# Fitting an antibody to a helical face of a bacterial toxin

Let's begin with a glutamate. It sits just past a glycine, at the start of a helix in our target, a bacterial toxin, and it carries a negative charge at one end of a site rich in leucines and alanines.

Here is the toxin: MSRADFTVVLSELAALDLADILQYTLEQWGERQMNLYAAKLNRGVRQLAANPQLGKPREDWFPGCRCFPVEHHLALYAVVEHEVRIARFFHERVDVPRHLP

And here is the antibody Fv we start from: VH: EVQLQESGPSLVKPSQTLSLTCSVTGDSITKRGWSWIRKFPGNKLEYMGYIASNGDTLYHPSLKSRISITRDTSKNQYYLQLNSVTTEDTATYYCAREHLDYWGQGTSVTVSS VL: DIVLTQSPATLSVTPGDSVSLSCRASQSNVFFLHWYQQKSHESPRLLIKYASARESGIPSRFSGSGSGTDFTLSINSVETEDFGMYFCQQVLDDPYTFGGGTKLEIK

Modelled complex:
């Protein structure tokens, strides 16, 4: 029996980005809004797990890069074997090249 | 620098109400969410609930009918009240800051006749 | 409720060994998952947030990863101060739940 979904792997930086996003939401709008936004982010990432080619190629940012909008954020990721490796979550208005190594 | 300290009784009789206090220093309780967690004999942890920065609460569904989490912003303290306790409520009780990055020392509570 | 199953229940090792502690979620891709260490008579200590984000001040020998339903805390070259209980927690879905813990003990 084959598995349909790709495995999602968060980089340490992506996990820190996620922590920062949710902390900001908590501080601005409270716990209820933070939990709702977390659920929306999770649903977006699950869409990538089901269909990793949804993101737009951005080889100019780093080799193999794809980006996918999730709510007000952008997931930067690559597909390697059967994994969706999420490198970063940036706010949709961030100038991405200025925040990459 | 953030410190939390639980205080309250170590022994409570069945059917009574367990009341615990968490004293917070180094942070304002109105700026963050604050949680209560308990650890049963046998090392099982349960997230009991929290009080958000705006005063809203969220409780574990199994405790909803008996739990209350409140705060006193002038004392920088928040509280757990658990009604109608049984021996199954025997545990070490912890207070913690939301995302559980700072915890109190824990206070051991035994429910026994 | 999301159930977290930790294995093994007990892991006996010699200082210097490298180990992996397993946390399996009842739903796939539960990456809102944290790891805690609790030494005897101490409060829990947050080690890893969101599957792989090491908390500030945590030694680099600790790392977290996750794949599908399976999440792992790795300790590279266990030190004597590392013995104790390790718990995973999910904060994706209400109610938040903990795994049953793994005891890391000296062989």

Every structure and binding outcome you will meet is computed rather than measured. H: and L: mark the antibody's heavy and light chains, each numbered sequentially, and residues without a prefix belong to the toxin.

Our glutamate is Glu31. At the outset, H:Tyr50 and H:Ala52 rest against it, with H:Glu98 close by. The light chain covers the hydrophobic stretch, largely through L:Phe31, L:Phe32 and L:Tyr50. We compare each mutant with the parent sequence, meaning the best design so far.

## L:F31H + L:Y50L

This mutant is much less likely to bind, by the model. In the parent sequence, L:Phe31 in CDR-L1 lies against Leu10, Leu18, Asn42 and Val45, while L:Tyr50 in CDR-L2 covers Ala15, Leu18, Ala19 and Leu22. The mutant cannot be placed reliably. A polar histidine plausibly suits that greasy surface poorly, but we cannot separate the two substitutions.

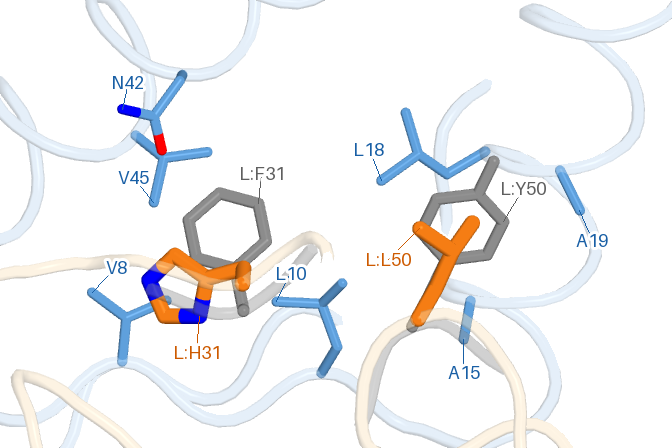
L:Y50L and L:F31H near the toxin's Leu10, Leu18, Ala19 and Val45, with old side chains gray, new ones orange and toxin residues blue. Dashes in these pictures mark polar contacts in a single prediction; the discussion ignores those that don't recur across predictions.

## L:F31N + L:L92Q

The prediction for this pair is strongly harmful. Amides replace the L:Phe31 ring and L:Leu92, which leans on Asn42 from CDR-L3. You might expect amides to suit an asparagine, yet no dependable complex emerges. They probably cannot make up for the lost nonpolar surface.

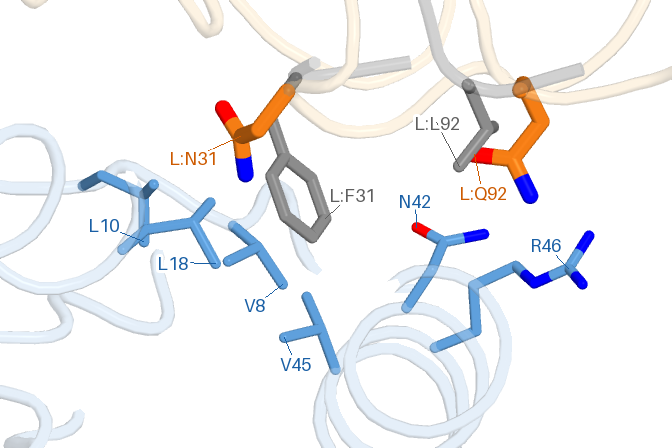
L:F31N and L:L92Q with Leu10, Leu18, Asn42 and Val45.

## H:G33I + L:F31Y + L:F32W

Binding again becomes far less likely, by the model. H:Gly33 in CDR-H1 only grazes Glu31, and L:Phe32 sits against Leu18, Leu22 and Ala38. All three substitutions add bulk, and L:Tyr31 brings a hydroxyl to a mostly hydrophobic patch. Crowding is a reasonable guess, though we have no trustworthy structure to check it against.

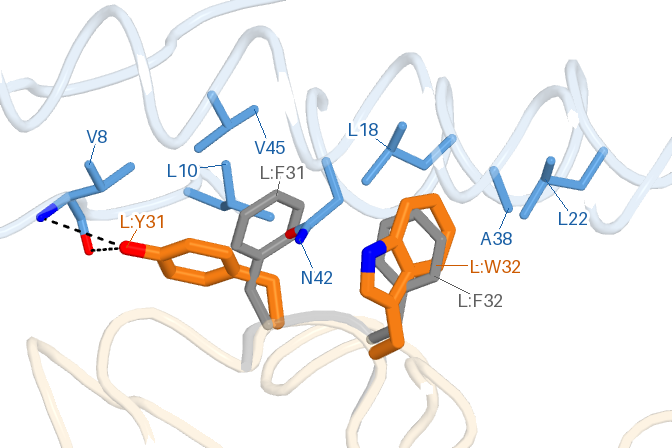
L:F31Y and L:F32W with Leu10, Leu18, Leu22 and Ala38.

## H:Y50N + L:F32L

These substitutions are predicted to be helpful, and the mutant becomes the parent sequence. In CDR-H2, H:Asn50 hydrogen-bonds to Glu31 where the tyrosine simply packed. L:Leu32 keeps Ala38, gives up Leu18 and Leu22, and reaches Asn42.

Notice that the antibody also shifts. L:Val30 takes over Val8 from L:Asn29, and it both packs against Asn42 and makes a backbone hydrogen bond to it. The smaller leucine may let CDR-L1 settle differently, although either substitution could be responsible.

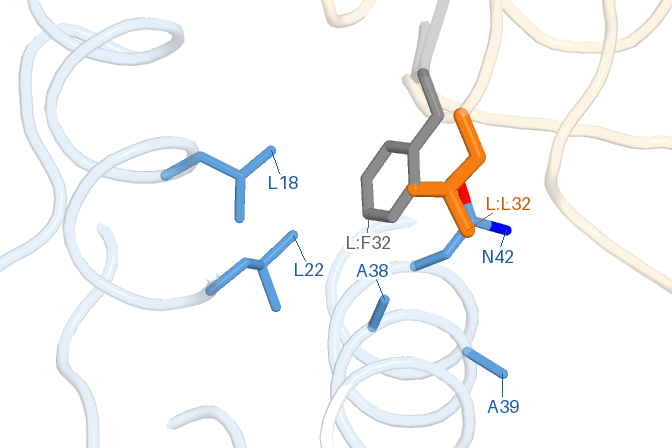
L:F32L with Leu18, Leu22, Ala38 and Asn42.

## H:H99P + L:V30L + L:L32F

By the model, this combination is far less likely to bind. It removes the CDR-H3 histidine that touches Met34, enlarges the valine lying among Val8, Asn42, Val45 and Arg46, and restores L:Phe32. No credible arrangement results. Proline restricts the backbone and may distort CDR-H3, but the light-chain changes could also matter.

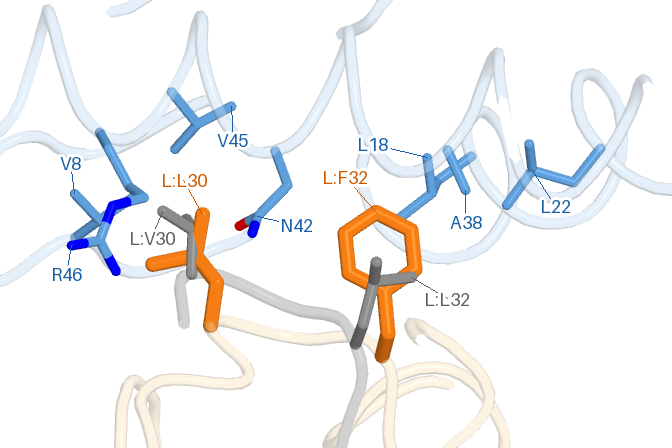
L:V30L and L:L32F with Val8, Ala38, Asn42 and Val45.

## L:L32Q + L:Y50F

Here the predicted effect is very harmful. L:Gln32 only brushes Ala38, Ala39 and Asn42, where leucine sat firmly against Ala38 and Asn42. L:Phe50 keeps Ala19 and Leu22 but loses Leu18.

The neighbors loosen too. L:Phe31 loses Val45 and its backbone hydrogen bond to Asn42, and L:Leu92 leaves Asn42. New hydrogen bonds, from the H:Gly33 backbone to Glu31 and from L:Ser67 to the Val8 backbone, apparently do not compensate. I suspect the polar glutamine, though it is not tested alone.

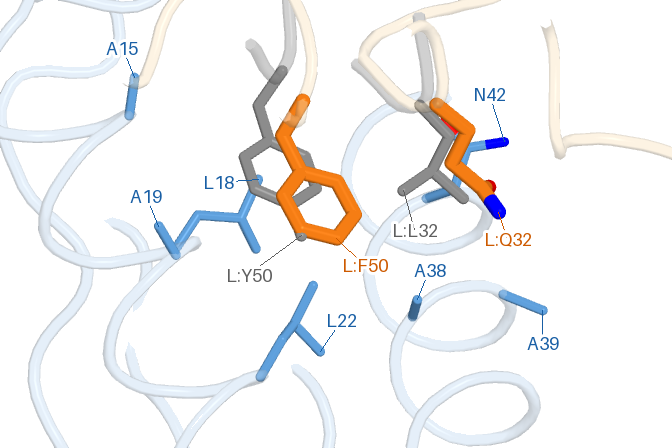
L:Y50F and L:L32Q with Ala19, Leu22, Ala38 and Asn42.

## L:K49L + L:Y50L

This pair is predicted to be harmless but no improvement, so the parent sequence stays. Framework position L:49 hardly reaches Ala19 with either side chain. L:Leu50 covers Leu18, Ala19 and Leu22 just as tyrosine does. Elsewhere, H:Arg32 gains Leu26 and L:Phe31 loses Val45.

So nonpolar bulk seems sufficient at L:50. That points toward L:F31H as the trouble in our first mutant, although the background differs.

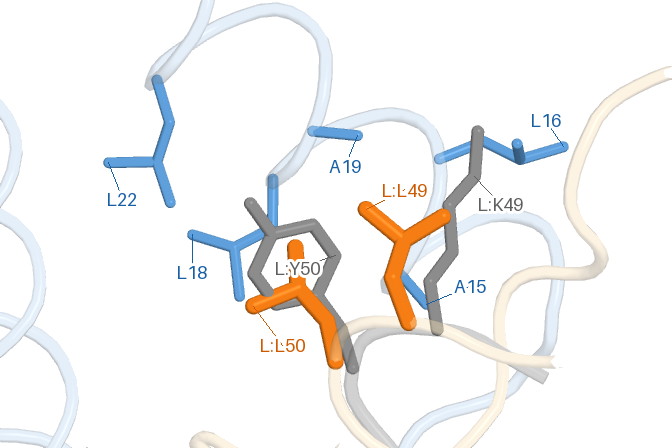
L:Y50L and L:K49L with Leu18, Ala19 and Leu22.

## H:R32G + L:F31W + L:S52D

The model makes this mutant much less likely to bind, and it gives no reliable complex. H:Arg32 has only a glancing contact with Gln23, as L:Ser52 does with Leu10, Ser11 and Ala15. L:Phe31, however, is surrounded by Leu10, Leu18, Leu41, Asn42 and Val45. Tryptophan may be too large there, and the aspartate may be poorly placed beside nonpolar residues.

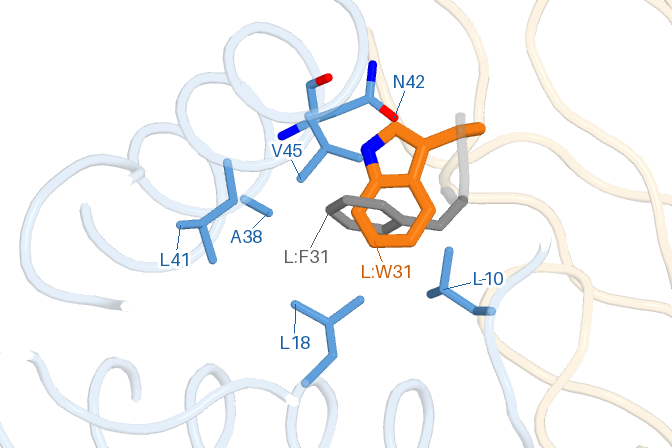
L:F31W, laid onto the parent sequence's pose, with Leu10, Leu18, Leu41, Asn42 and Val45.

## H:I51L

This single substitution is predicted to be helpful, and we carry it forward. Neither side chain makes lasting contact with the toxin from this CDR-H2 position, and the only interface change is that L:Tyr50 loses Leu18. The contacts do not explain the gain.

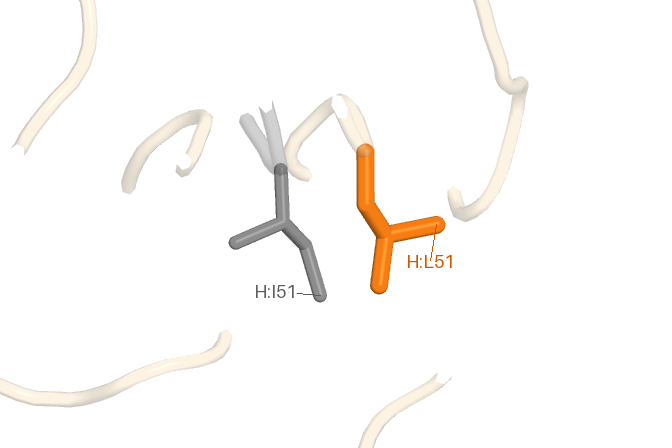
H:I51L, with no toxin residue close enough to be drawn.

## L:N29I + L:V30L

Together, these are predicted to be severely harmful. L:Asn29 barely reaches Asn42, while L:Val30 packs among Val8, Asn42, Val45 and Arg46. With both adjacent CDR-L1 residues changed, the antibody has no convincing placement. The loop's shape may be disturbed, but this mutant cannot tell us by which substitution.

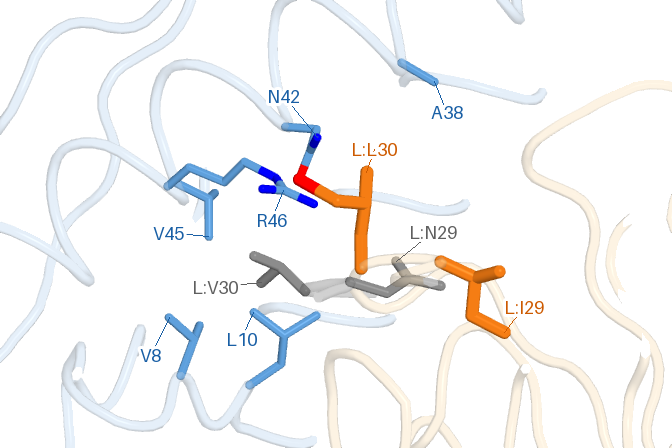
L:V30L and L:N29I with Val8, Asn42, Val45 and Arg46.

## H:N50Y + H:E98F + L:V30L

This mutant is more likely to bind, by the model, and it becomes the parent sequence. H:Asn50 no longer holds a steady contact by now, and the restored tyrosine packs against Glu31. H:Phe98 replaces an acid at the fringe of Glu31 with a ring that lies against both Glu31 and Met34. Removing a like charge while adding packing makes chemical sense, though the credit belongs to the set.

L:Leu30 keeps the valine's contacts, so leucine can evidently fit here. H:His99 also gains Leu26 and a hydrogen bond to Gln23, and the L:Arg54 backbone now hydrogen-bonds to Glu12.

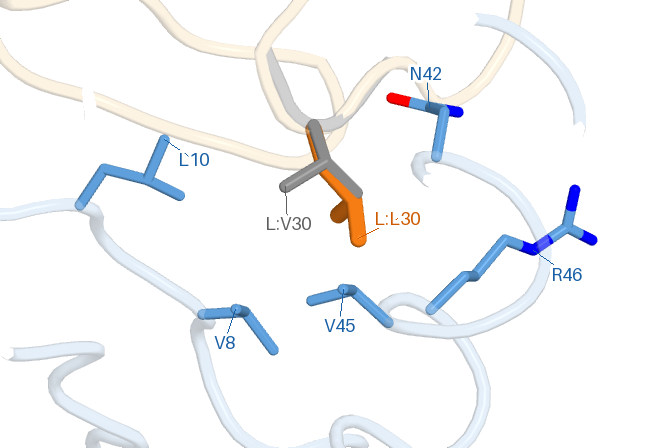
L:V30L with Val8, Leu10, Asn42, Val45 and Arg46.

## H:R32T + H:A52G

Shrinking these two side chains is predicted to be helpful, and we keep both substitutions. H:Arg32 only skims Glu31, and threonine skims Glu31 and Leu26. H:Gly52 gives up most of alanine's contact with Glu31. Smaller residues might let the loops settle around the glutamate, but the contacts offer no clear explanation.

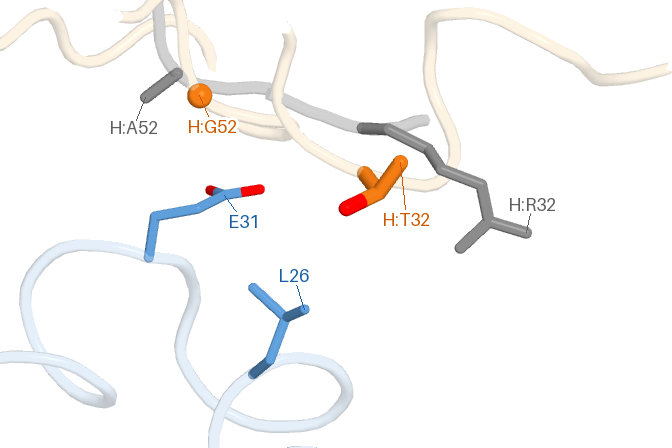
H:R32T and H:A52G with Leu26 and Glu31.

## L:F31A + L:D94Q

This pair leaves the antibody much less likely to bind, by the model. L:Phe31 contacts Leu10, Leu18, Leu41 and Asn42, with a backbone hydrogen bond to Asn42, and alanine retains only Leu10. In CDR-L3, L:Gln94 just brushes Asn35, where aspartate had no steady partner.

L:Leu30 picks up Leu41 but abandons Val8 and Arg46, and H:His99 loses Met34. L:Ser28 reaches Arg46 and L:Ser67 hydrogen-bonds to the Val9 backbone, seemingly a poor exchange.

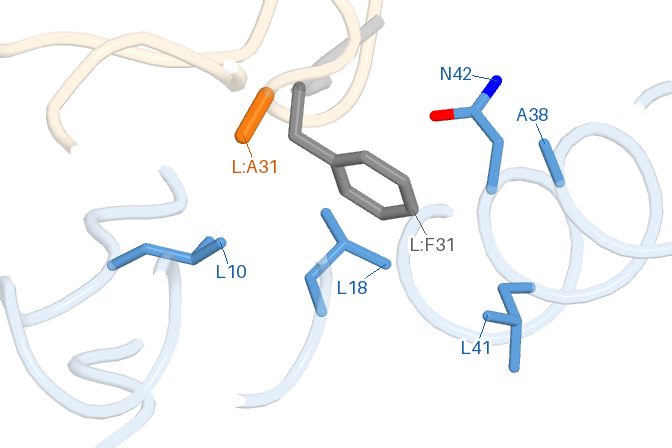
L:F31A with Leu10, Leu18, Leu41 and Asn42.

## L:F31A

On its own, the alanine is also predicted to be strongly harmful. Again it holds only Leu10, and again L:Leu30 trades Val8 and Arg46 for Leu41, as if sliding into the vacancy. L:Leu32 loses Asn42, while H:Tyr50 gains a hydrogen bond to Asn35.

Now we can assign a cause, because this substitution is sufficient for the drop. The ring appears both to fill the hydrophobic patch and to keep its neighbors in place.

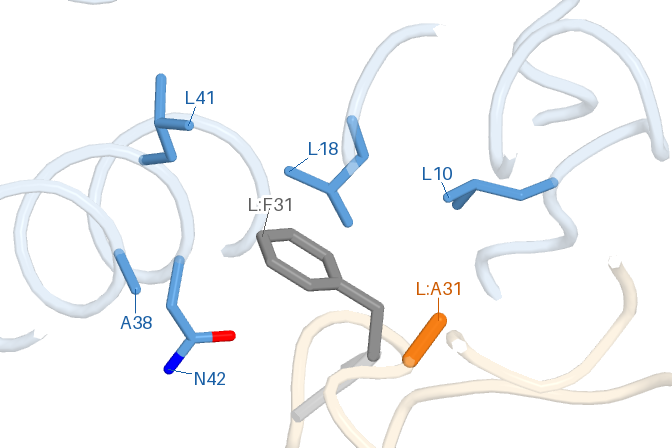
L:F31A as a single substitution, with Leu10, Leu18, Leu41 and Asn42.

## L:N29I

By the model, this mutant is far less likely to bind. Isoleucine grazes Asn42 just as asparagine does, and the only loss is the L:Arg54 backbone hydrogen bond to Glu12. That hardly explains so large an effect. Asparagine may support a CDR-L1 conformation that a beta-branched residue disfavors, which could also account for the earlier result with L:N29I + L:V30L.

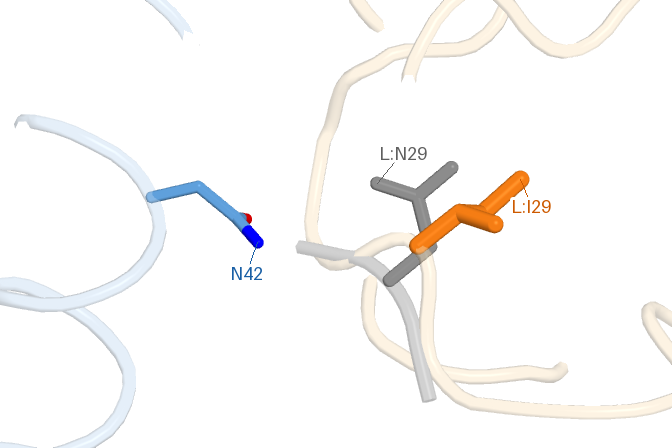
L:N29I beside Asn42.

## The resulting antibody

The best design carries H:R32T + H:I51L + H:A52G + H:E98F + L:V30L + L:F32L. By the model, it is far more likely to bind than our starting antibody, and its interface is predicted with confidence.

Here is its sequence: VH: EVQLQESGPSLVKPSQTLSLTCSVTGDSITKTGWSWIRKFPGNKLEYMGYLGSNGDTLYHPSLKSRISITRDTSKNQYYLQLNSVTTEDTATYYCARFHLDYWGQGTSVTVSS VL: DIVLTQSPATLSVTPGDSVSLSCRASQSNLFLLHWYQQKSHESPRLLIKYASARESGIPSRFSGSGSGTDFTLSINSVETEDFGMYFCQQVLDDPYTFGGGTKLEIK

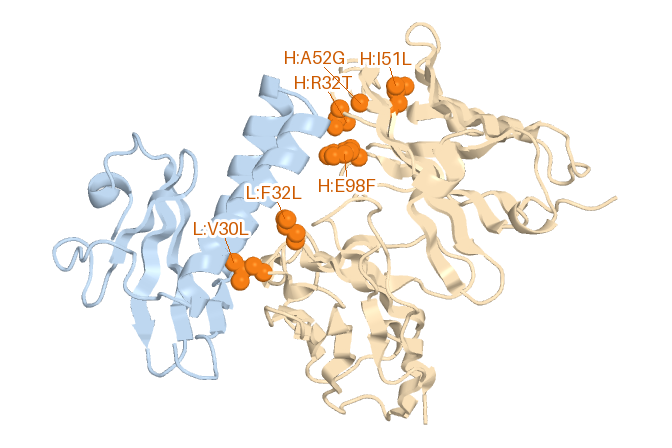
The whole final complex, with the toxin pale blue, the antibody pale orange and side chains that differ from the start as orange spheres.

## What this toxin wants

The predictions favor a hydrophobic CDR-L1 built around L:Phe31, set against Leu10, Leu18, Leu41 and Asn42. Leucines flank it, L:Leu30 toward Val8, Val45 and Arg46, and L:Leu32 toward Ala38. The backbones of L:30 and L:31 hydrogen-bond to Asn42. Ala19 and Leu22 take a sizable hydrophobic residue at L:50, with tyrosine or leucine serving. Polar contacts line the rim, including L:Arg54 with Glu12 and L:Tyr96 with Asn35.

Back at Glu31, the favored design offers aromatic packing from H:Tyr50 and H:Phe98, hydrogen bonds from H:Ser53 and the H:Gly33 backbone, and small residues at H:32 and H:52. H:His99 spans Gln23, Leu26 and Met34.

The predictions argue most clearly against alanine at L:31 and isoleucine at L:29. More tentatively, since these changes come only in combinations, they discourage polar or larger replacements for L:Phe31, glutamine at L:32, proline at H:99 and an acid beside Glu31.